# Antibody loops against a CRAL-TRIO domain-containing protein

The target is a CRAL-TRIO domain-containing protein from a viral metagenome.

Target sequence: MASATNIKIESFIDNKKQIHSQIFTHFSSNENIKNTKKNIMKSCMNDVLSHLCFSLDSENIILDFRYFKFLSSYENYDLMISYIVSVIQNVLKNKETIIFHVNMDTITLLHVEKHFGFIKNFSQILNNKFPDRLDICYIYNASFVFSKILGIVSVFIDKTTQQKIKLVKEI

Starting antibody, numbered sequentially along each chain: VH: EVQLQQSGPELVKPGASVKVSCKASGYTSTNSIIYWVKQNHGESLEWIAYIYLGVGLSFYNQKFQGKATVTLDKSSSTAFMHLNSLTSEDSAVYYCARGHNSFAFWGQGTLVTVSA VL: QAVVTQESALTTSPGETVTLTCRSSTGAPLDGDQGNWVQEKPDHLFSGLIGVANKRVPGVPARFSGSLTGDKAVLTITGAQTEDEAIYFCALKYFLGWVFGGGTKLTVL

Backbone model:
């Protein structure tokens, strides 16, 4: 019993480190976004959405806002949010909580101003549909723009959820 | 020229399942949506689910989660709604509607009667 | 769960301006992108009137207009006609879902 419990604890710790390293490597790679740019006229909406948001093993969900610009017209907000919600719902079929990994690379102050409606709607929908289902939200490649986004998001989510947002430092 | 043609009426026993079809004609875009709506006793309306025609992504009213399943056949531009484990409370007229965040164009309705 | 409330019945005369209202029980302000108006005529003939951004559905007469004020959606019929006698439903978008009001029976005498 004790050795099975210890193995479980060690495996969890090792799995967490491996997943975090894989995610950091993914957000440092430009291969897929470069290919999306080359094939923008041939890319289907599903392909772009699949790069924007997807699940890994366990409760980990990738949200890579480098792909937001390919869908950032006002007409696509609900589709993007709906897609992200569907990924979350699929993970939550078998898991109690989710872990977000959000790449903020390429997000500018102009994006925050131009897309306030998306930020507001996304925050409100997640808070309404998934109360208390967030374990932790890791933010990668954050800039000063993130403080503006957090200020907007915090109006729509509770204090407990806000405390689960963690910046990831390189190293 | 948007036209929605639904399948004909269904008379079934409790516990059975039905599959209602909704064939959409006209131009289809990624943001075009088929909505499914229930009309109870010719009066109140309830939204059941919707599906994006371009990507096949669907969403459900929580009340109908597990009761309804919506799917899309892109090749025929036909949406389907499957209702399972039917009871007398499921007897209603079911509509499909099409739009972009709007219930702009409606099918003629499909009467489903659940009778012992 | 949100409840959407409409007048149960209204009566008007040809040529008059009539307003139908639609209110959410939550009291939250409505977004211009969220409200819908639908008409049901006899024999369960449904058609959309007003969609996203209060935009009239193609083919709908200009006498129909939609607006949003706070937590209220409003359908205005300017110069009602006898063929406008129908039941009018509003639908409000709440997050990714939709809630219909109970419908307003409009009588044109």
């Amino acid at each position: 019993m004790a050795s099975a419990t210890n193995i479980k604890i060690e495996s969890f710790i090792d799995n967490k480190k491996q997943i975090h390293s894989q995610i950091f490597t993914h957000f440092s790679s430009n291969e897929n976004i470069k290919n999306t740019k080359k094939n923008i006229m041939k890319s289907c909406m599903n392909d772009v959405l699949s790069h924007l948001c997807f699940s890994l093993d366990s409760e980990n969900i990738i949200l890579d806002f480098r792909y937001f610009k390919f869908l950032s017209s006002y007409e696509n907000y609900d589709l993007m949010i709906s897609y992200i919600v569907s990924v979350i719902q699929n993970v939550l079929k078998n898991k109690e909580t989710i872990i977000f990994h959000v790449n903020m690379d390429t997000i500018t102050l102009l994006h925050v101003e131009k897309h306030f409606g998306f930020i507001k709607n996304f925050s409100q929908i997640l808070n309404n549909k998934f109360p208390d289902r967030l374990d932790i939200c890791y933010i990668y490649n954050a800039s000063f723009v993130f403080s503006k986004i957090l200020g907007i998001v915090s109006v729509f989510i509770d204090k407990t959820t806000q405390q689960k947002i963690k910046l990831v430092k390189e190293i | 020229e948007v036209q929605l043609q639904q399948s004909g009426p269904e008379l079934v026993k409790p516990g059975a399942s039905v599959k209602v079809s909704c064939k959409a004609s006209g131009y289809t875009s990624t943001n075009s949506i088929i909505y499914w709506v229930k009309q109870n006793h010719g009066e109140s309306l309830e939204w059941i689910a919707y599906i994006y025609l371009g990507v096949g992504l669907s969403f459900y009213n929580q009340k109908f989660q597990g009761k309804a399943t919506v799917t899309l056949d892109k090749s025929s531009s036909t949406a389907f709604m499957h209702l399972n484990s039917l009871t007398s409370e499921d007897s209603a007229v079911y509509y499909c509607a099409r739009g972009h965040n709007s219930f702009a164009f409606w099918g003629q309705g499909t009467l489903v009667t659940v009778s012992a | 769960q949100a409840v959407v409330t409409q007048e149960s019945a209204l009566t008007t005369s040809p040529g008059e301006t009539v307003t139908l209202t639609c209110r959410s029980s939550t009291g939250a302000p409505l977004d211009g992108d969220q409200g819908n108006w639908v008409q049901e005529k006899p024999d369960h003939l449904f058609s959309g009137l007003i969609g996203v951004a209060n935009k009239r559905v193609p083919g709908v007469p200009a006498r129909f207009s939609g607006s949003l004020t706070g937590d209220k959606a409003v359908l205005t019929i300017t110069g009602a006609q006898t063929e406008d006698e129908a039941i009018y439903f509003c639908a409000l978008k709440y997050f990714l879902g939709w809630v219909f009001g109970g419908g307003t029976k409009l009588t044109v005498l």

All structures and binding outcomes here are computer predictions, not measurements.

## The heavy and light loops around Asp78

Problem: VH Leu57 packs against target Ser82 and Tyr83, VL Leu96 meets Val85, Ile125 and Lys129, and VL Tyr94 has no steady contact. What follows from changing VH leucine 57 to isoleucine, VL tyrosine 94 to phenylalanine and VL leucine 96 to phenylalanine?

Solution: Predicted binding is far weaker, with no reliable pose, so the starting design remains the baseline. Either leucine's site may be sensitive to shape.

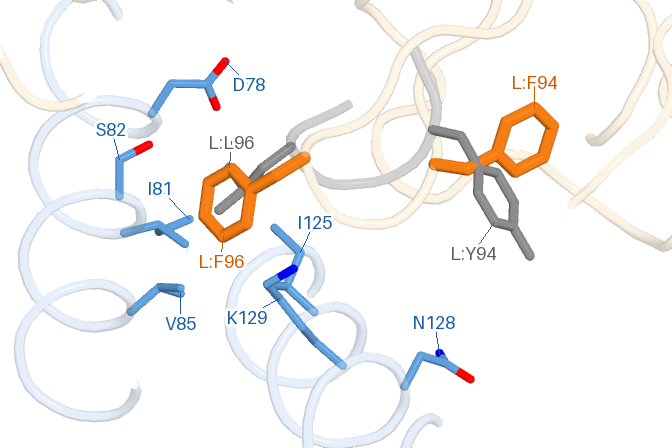
VL Phe94 and Phe96 with target Val85, Ile125 and Lys129; in close-ups, old side chains are gray, new ones orange and target residues blue. In every panel, a dashed line is a polar contact in that particular model; the text counts only contacts that most of the models share.

Problem: VH Asn101 hydrogen-bonds to target Asp78, while VL Gln34 makes no lasting contact. How does a mutant with VH asparagine 101 to leucine and VL glutamine 34 to lysine compare?

Solution: It ranks higher and becomes the baseline. Leu101 rests against Asp78, Lys34 has no steady partner, and VL Asp33 loses its hydrogen bond and packing with target Tyr74. These contacts do not explain the gain, though added positive charge may suit this acidic area.

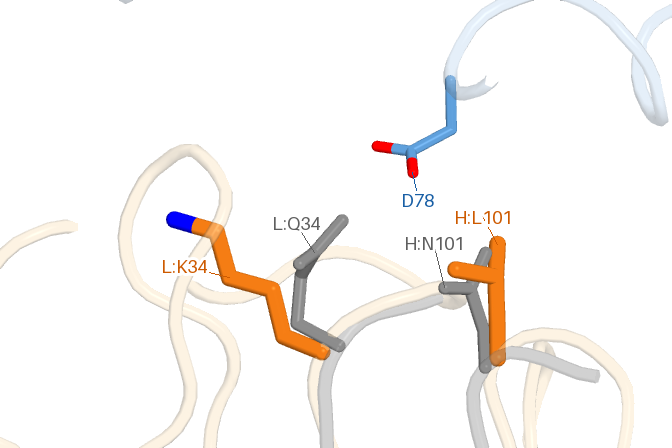
VH Leu101 and VL Lys34 with target Asp78.

Problem: VH Gly54 has no steady contact, VL Asp33 grazes target Tyr74 and Asn121, and VL Lys93 forms a salt bridge with Asp78. What about VH glycine 54 to glutamine, VL aspartate 33 to asparagine and VL lysine 93 to phenylalanine?

Solution: This mutant is a far poorer predicted binder and is dropped. With no dependable pose and three changes at once, the cause is unclear.

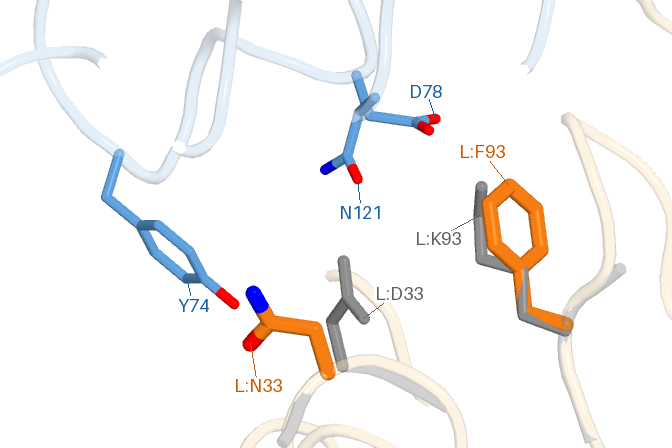
VL Asn33 and Phe93, overlaid on the baseline pose, with target Tyr74, Asp78 and Asn121.

## CDR-H2 and CDR-L3

Problem: VH Tyr50 brushes target Asp78 and Ser82, VH Tyr52 hydrogen-bonds to Asp78 and packs against Leu79, and VL Phe95 lies on Gln124, Ile125 and Asn128. What comes of VH tyrosine 50 to asparagine, VH tyrosine 52 to tryptophan and VL phenylalanine 95 to tyrosine?

Solution: The ranking hardly moves, and the baseline stays. Asn50 has no steady contact, Trp52 packs against Asp78 and Leu79, and Tyr95 keeps the same partners. VL Asp33 regains packing with target Tyr74, while VH Asn31 loses its bond to Asn76. The new rings seem to do much the same job as the old.

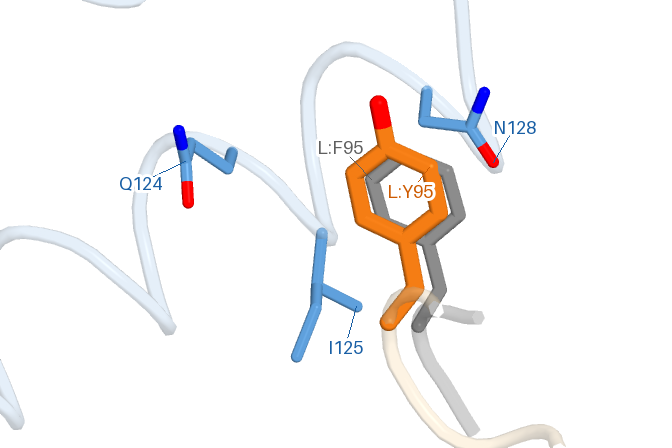
VL Tyr95 with target Gln124, Ile125 and Asn128.

Problem: VH Tyr50 lightly touches target Asp78 and Ser82, and VH Leu57 sits against Ser82 and Tyr83. What is the effect of VH tyrosine 50 to valine with VH leucine 57 to glutamate?

Solution: The pair is expected to reduce affinity sharply, gives no reliable pose and is discarded. Since Tyr50 was just replaced without net loss, suspicion falls on putting a charge where leucine packs.

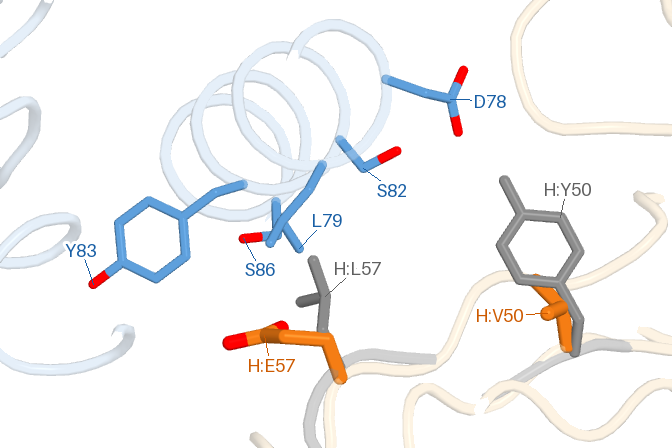
VH Val50 and Glu57, overlaid on the baseline pose, with target Asp78, Ser82 and Tyr83.

Problem: VH Phe59 covers target Ser82 and Val85, VL Lys93 pairs with Asp78, and VL Phe95 meets Gln124, Ile125 and Asn128. How do VH phenylalanine 59 to serine, VL lysine 93 to isoleucine and VL phenylalanine 95 to isoleucine fare?

Solution: The mutant ranks far lower, lacks a settled pose and is set aside. Removing two rings plausibly costs too much packing surface.

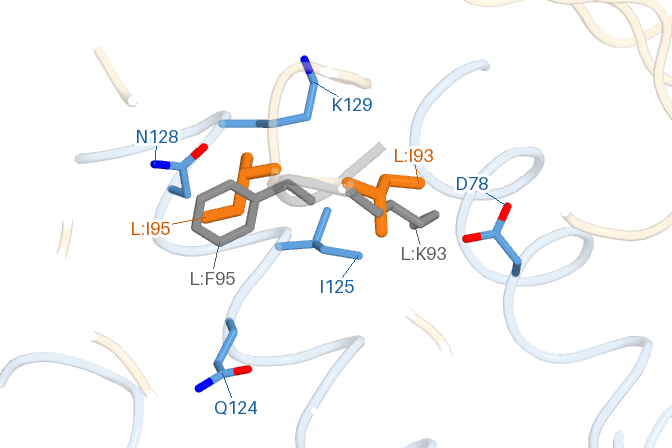
VL Ile93 and Ile95, overlaid on the baseline pose, with target Asp78, Gln124, Ile125 and Asn128.

Problem: VH Val55 contacts target Met45 and Asn46, and VH Phe59 contacts Ser82 and Val85. What happens with VH valine 55 to asparagine and VH phenylalanine 59 to tyrosine?

Solution: Predicted binding is much weaker and the pose uncertain, so neither is kept. Both add polar groups at packing sites, where shedding water may be costly.

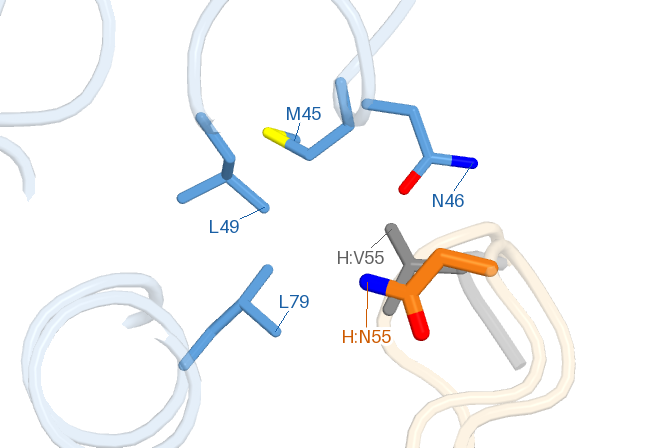
VH Asn55, overlaid on the baseline pose, with target Met45, Asn46, Leu49 and Leu79.

## CDR-H1 and the CDR3 loops

Problem: VH Asn31 hydrogen-bonds to target Asn76 and the Glu75 backbone. VL Phe95 lies on Gln124, Ile125 and Asn128, and VL Leu96 on Val85 and Ile125. What results from VH asparagine 31 to threonine, VL phenylalanine 95 to tyrosine and VL leucine 96 to tyrosine?

Solution: A far poorer predicted binder results, with no trustworthy pose, and the baseline holds. Tyr95 was tolerated earlier, so lost bonds at VH 31 or crowding at VL 96 look likelier causes.

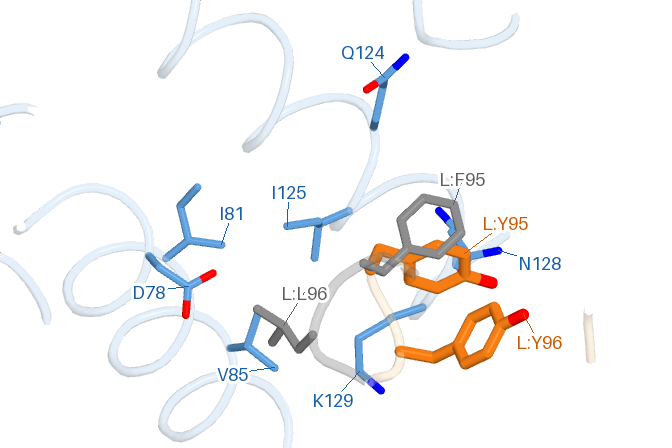
VL Tyr95 and Tyr96, overlaid on the baseline pose, with target Val85, Gln124, Ile125 and Asn128.

Problem: VH Thr30 touches target Met45, VH Phe59 touches Ser82 and Val85, and VL Phe95 touches Gln124, Ile125 and Asn128. Where does a mutant with VH threonine 30 to asparagine, VH phenylalanine 59 to proline and VL phenylalanine 95 to tryptophan rank?

Solution: It ranks much lower, has no clear pose and is not kept. Proline removes a ring and may distort the strand, while tryptophan may be too bulky.

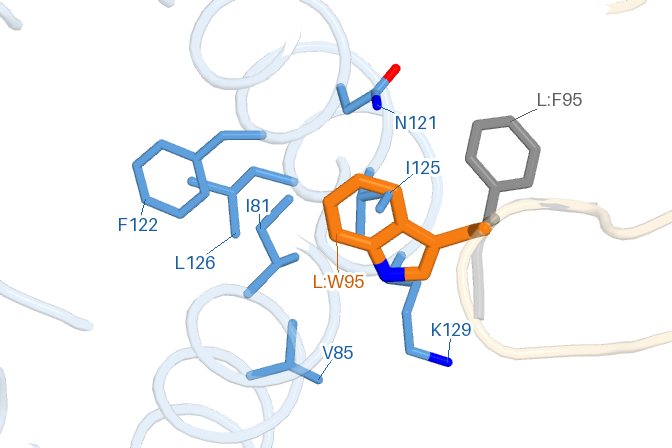
VL Trp95, overlaid on the baseline pose, with target Val85, Asn121, Ile125 and Lys129.

Problem: VH Asn31 bonds to target Glu75 and Asn76, and VH Leu101 leans on Asp78. What do VH asparagine 31 to histidine and VH leucine 101 to proline do?

Solution: They are expected to reduce affinity greatly, yield no reliable pose and are dropped. Histidine may miss asparagine's hydrogen bonds, or proline may reshape CDR-H3.

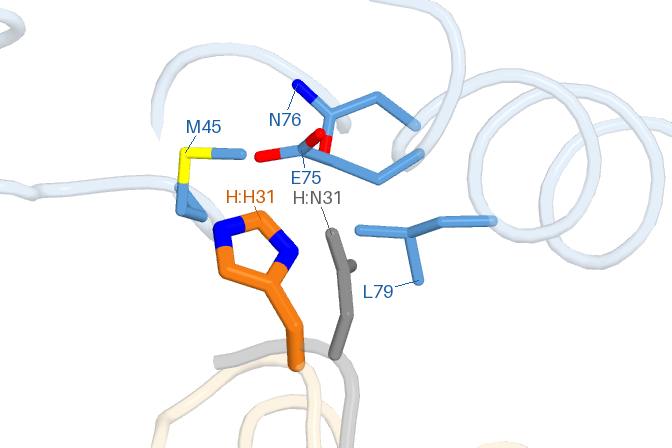
VH His31 with target Met45, Glu75, Asn76 and Leu79.

## The rim and the Asp78 site

Problem: VH Gly54, VH Ala104 and VL Gly97 all lack steady target contacts. What follows from VH glycine 54 to glutamine, VH alanine 104 to methionine and VL glycine 97 to glutamate?

Solution: Predicted binding is stronger, making this the baseline. Gln54 reaches target Met45, while Met104 and Glu97 have no steady partners. Hydrogen bonds appear from VH Tyr50 to target Ser82, VL Asp31 to Asn121 and VL Asp33 to Tyr74. Replacing flexible glycines may steady the loops, but no single change can be credited.

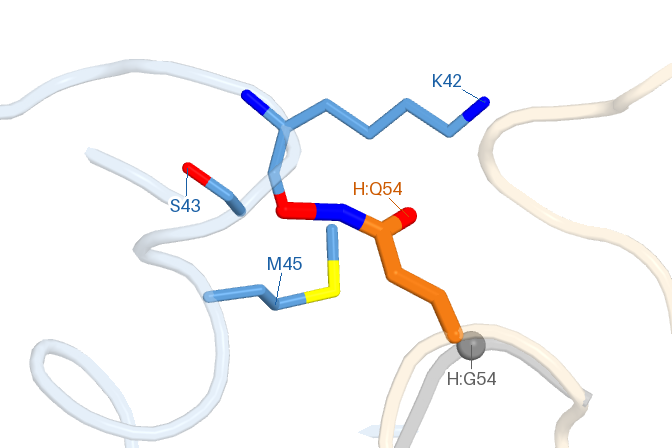
VH Gln54 with target Lys42, Ser43 and Met45.

Problem: VL Lys55, in CDR-L2, has no lasting target contact. How does VL lysine 55 to asparagine compare?

Solution: It ranks about level, and the baseline stays. Asn55 also finds no partner, probably being too distant to matter. VL Asp31 loses its bond to target Asn121 at little apparent cost.

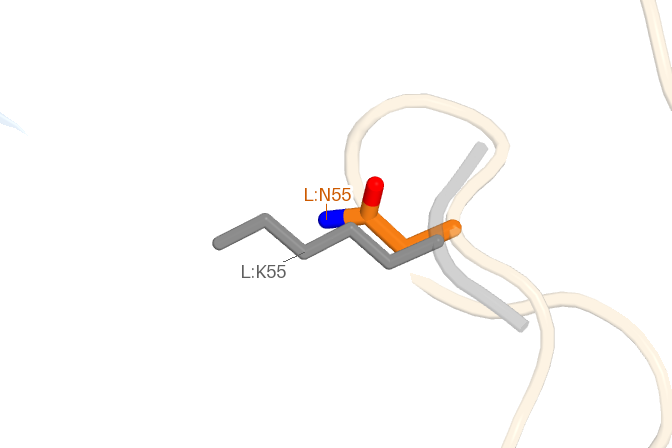
VL Asn55, with no target residue near enough to draw.

Problem: VH Thr28 has no steady contact, VH Tyr52 packs against target Leu79 and bonds to its backbone, and VL Asp33 bonds to Tyr74. What about VH threonine 28 to tyrosine, VH tyrosine 52 to leucine and VL aspartate 33 to tryptophan?

Solution: Predicted binding is far weaker, with no dependable pose, so none is retained. Leucine offers neither ring nor hydroxyl, and tryptophan may crowd Tyr74.

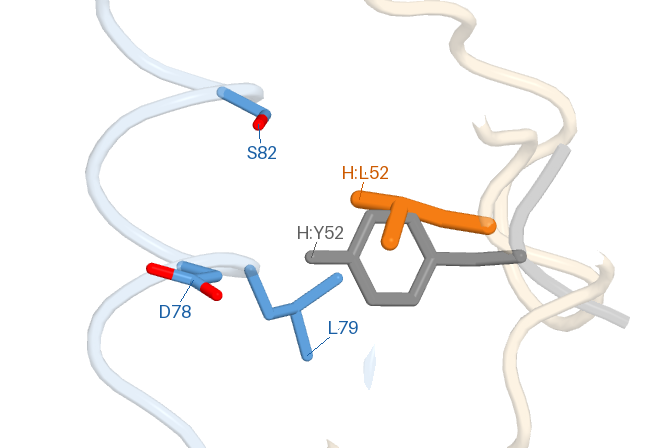
VH Leu52 with target Asp78, Leu79 and Ser82.

Problem: VL Lys93 forms a salt bridge with target Asp78. What does VL lysine 93 to phenylalanine do alone?

Solution: It is expected to enhance affinity and becomes the baseline. Phe93 only grazes Asp78, but VH Phe59 and VL Leu96 now pack against target Lys129, and the VL Phe95 backbone bonds to it. The ring may reposition CDR-L3, while VL Lys34 supplies a salt bridge to Asp78. The earlier loss with Phe93 and VH Gln54 therefore probably reflects VL Asn33 or the different background.

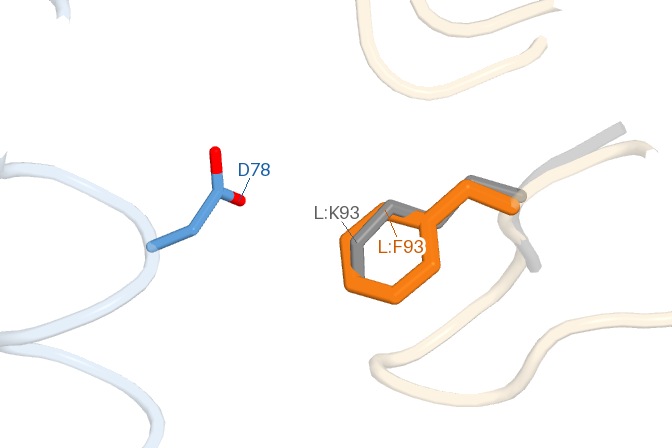
VL Phe93 with target Asp78.

## The whole interface

The VL Phe93 mutant is the best design overall, ranking far higher than the start, with a moderately confident predicted interface. It carries VH Gln54, Leu101 and Met104, and VL Lys34, Phe93 and Glu97.

Final sequence: VH: EVQLQQSGPELVKPGASVKVSCKASGYTSTNSIIYWVKQNHGESLEWIAYIYLQVGLSFYNQKFQGKATVTLDKSSSTAFMHLNSLTSEDSAVYYCARGHLSFMFWGQGTLVTVSA VL: QAVVTQESALTTSPGETVTLTCRSSTGAPLDGDKGNWVQEKPDHLFSGLIGVANKRVPGVPARFSGSLTGDKAVLTITGAQTEDEAIYFCALFYFLEWVFGGGTKLTVL

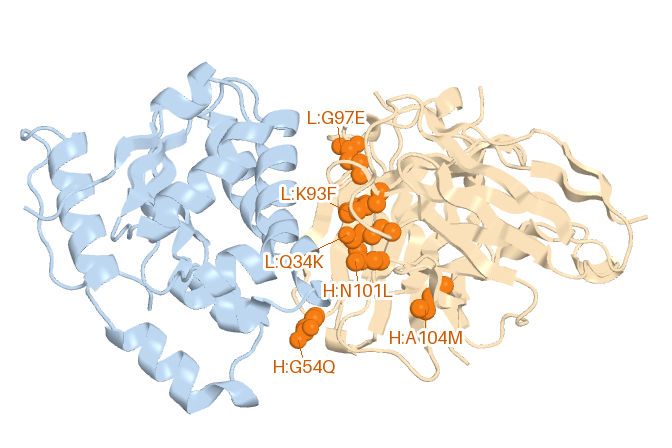
The final complex, with the target pale blue, the antibody pale orange and changed side chains as orange spheres.

The predictions favor nonpolar packing against the target's helices: VH Val55 on Met45, VH Leu57 on Tyr83, VH Phe59 on Val85, and VL Leu96 on Ile81, Val85 and Ile125. Rings suit VH 52, over target Leu79, and VL 95, over Ile125.

Polar partners complete the fit: VH Asn31 with target Glu75, VH Tyr50 with Ser82, VL Asp33 with Tyr74, VL Lys34 with Asp78 and VL Glu97 with Lys129. VH Gln54 extends the contact with Met45, and VL 93 does better as phenylalanine than lysine, although VL Asp31 is left near the like-charged Asp78.

The predictions argue against polar replacements at VH 55, 57 and 59, rings at VL 96, prolines at VH 59 and 101, and replacing VH Asn31 or VL Asp33. Each warning is tentative, because it rests on mutants carrying several changes.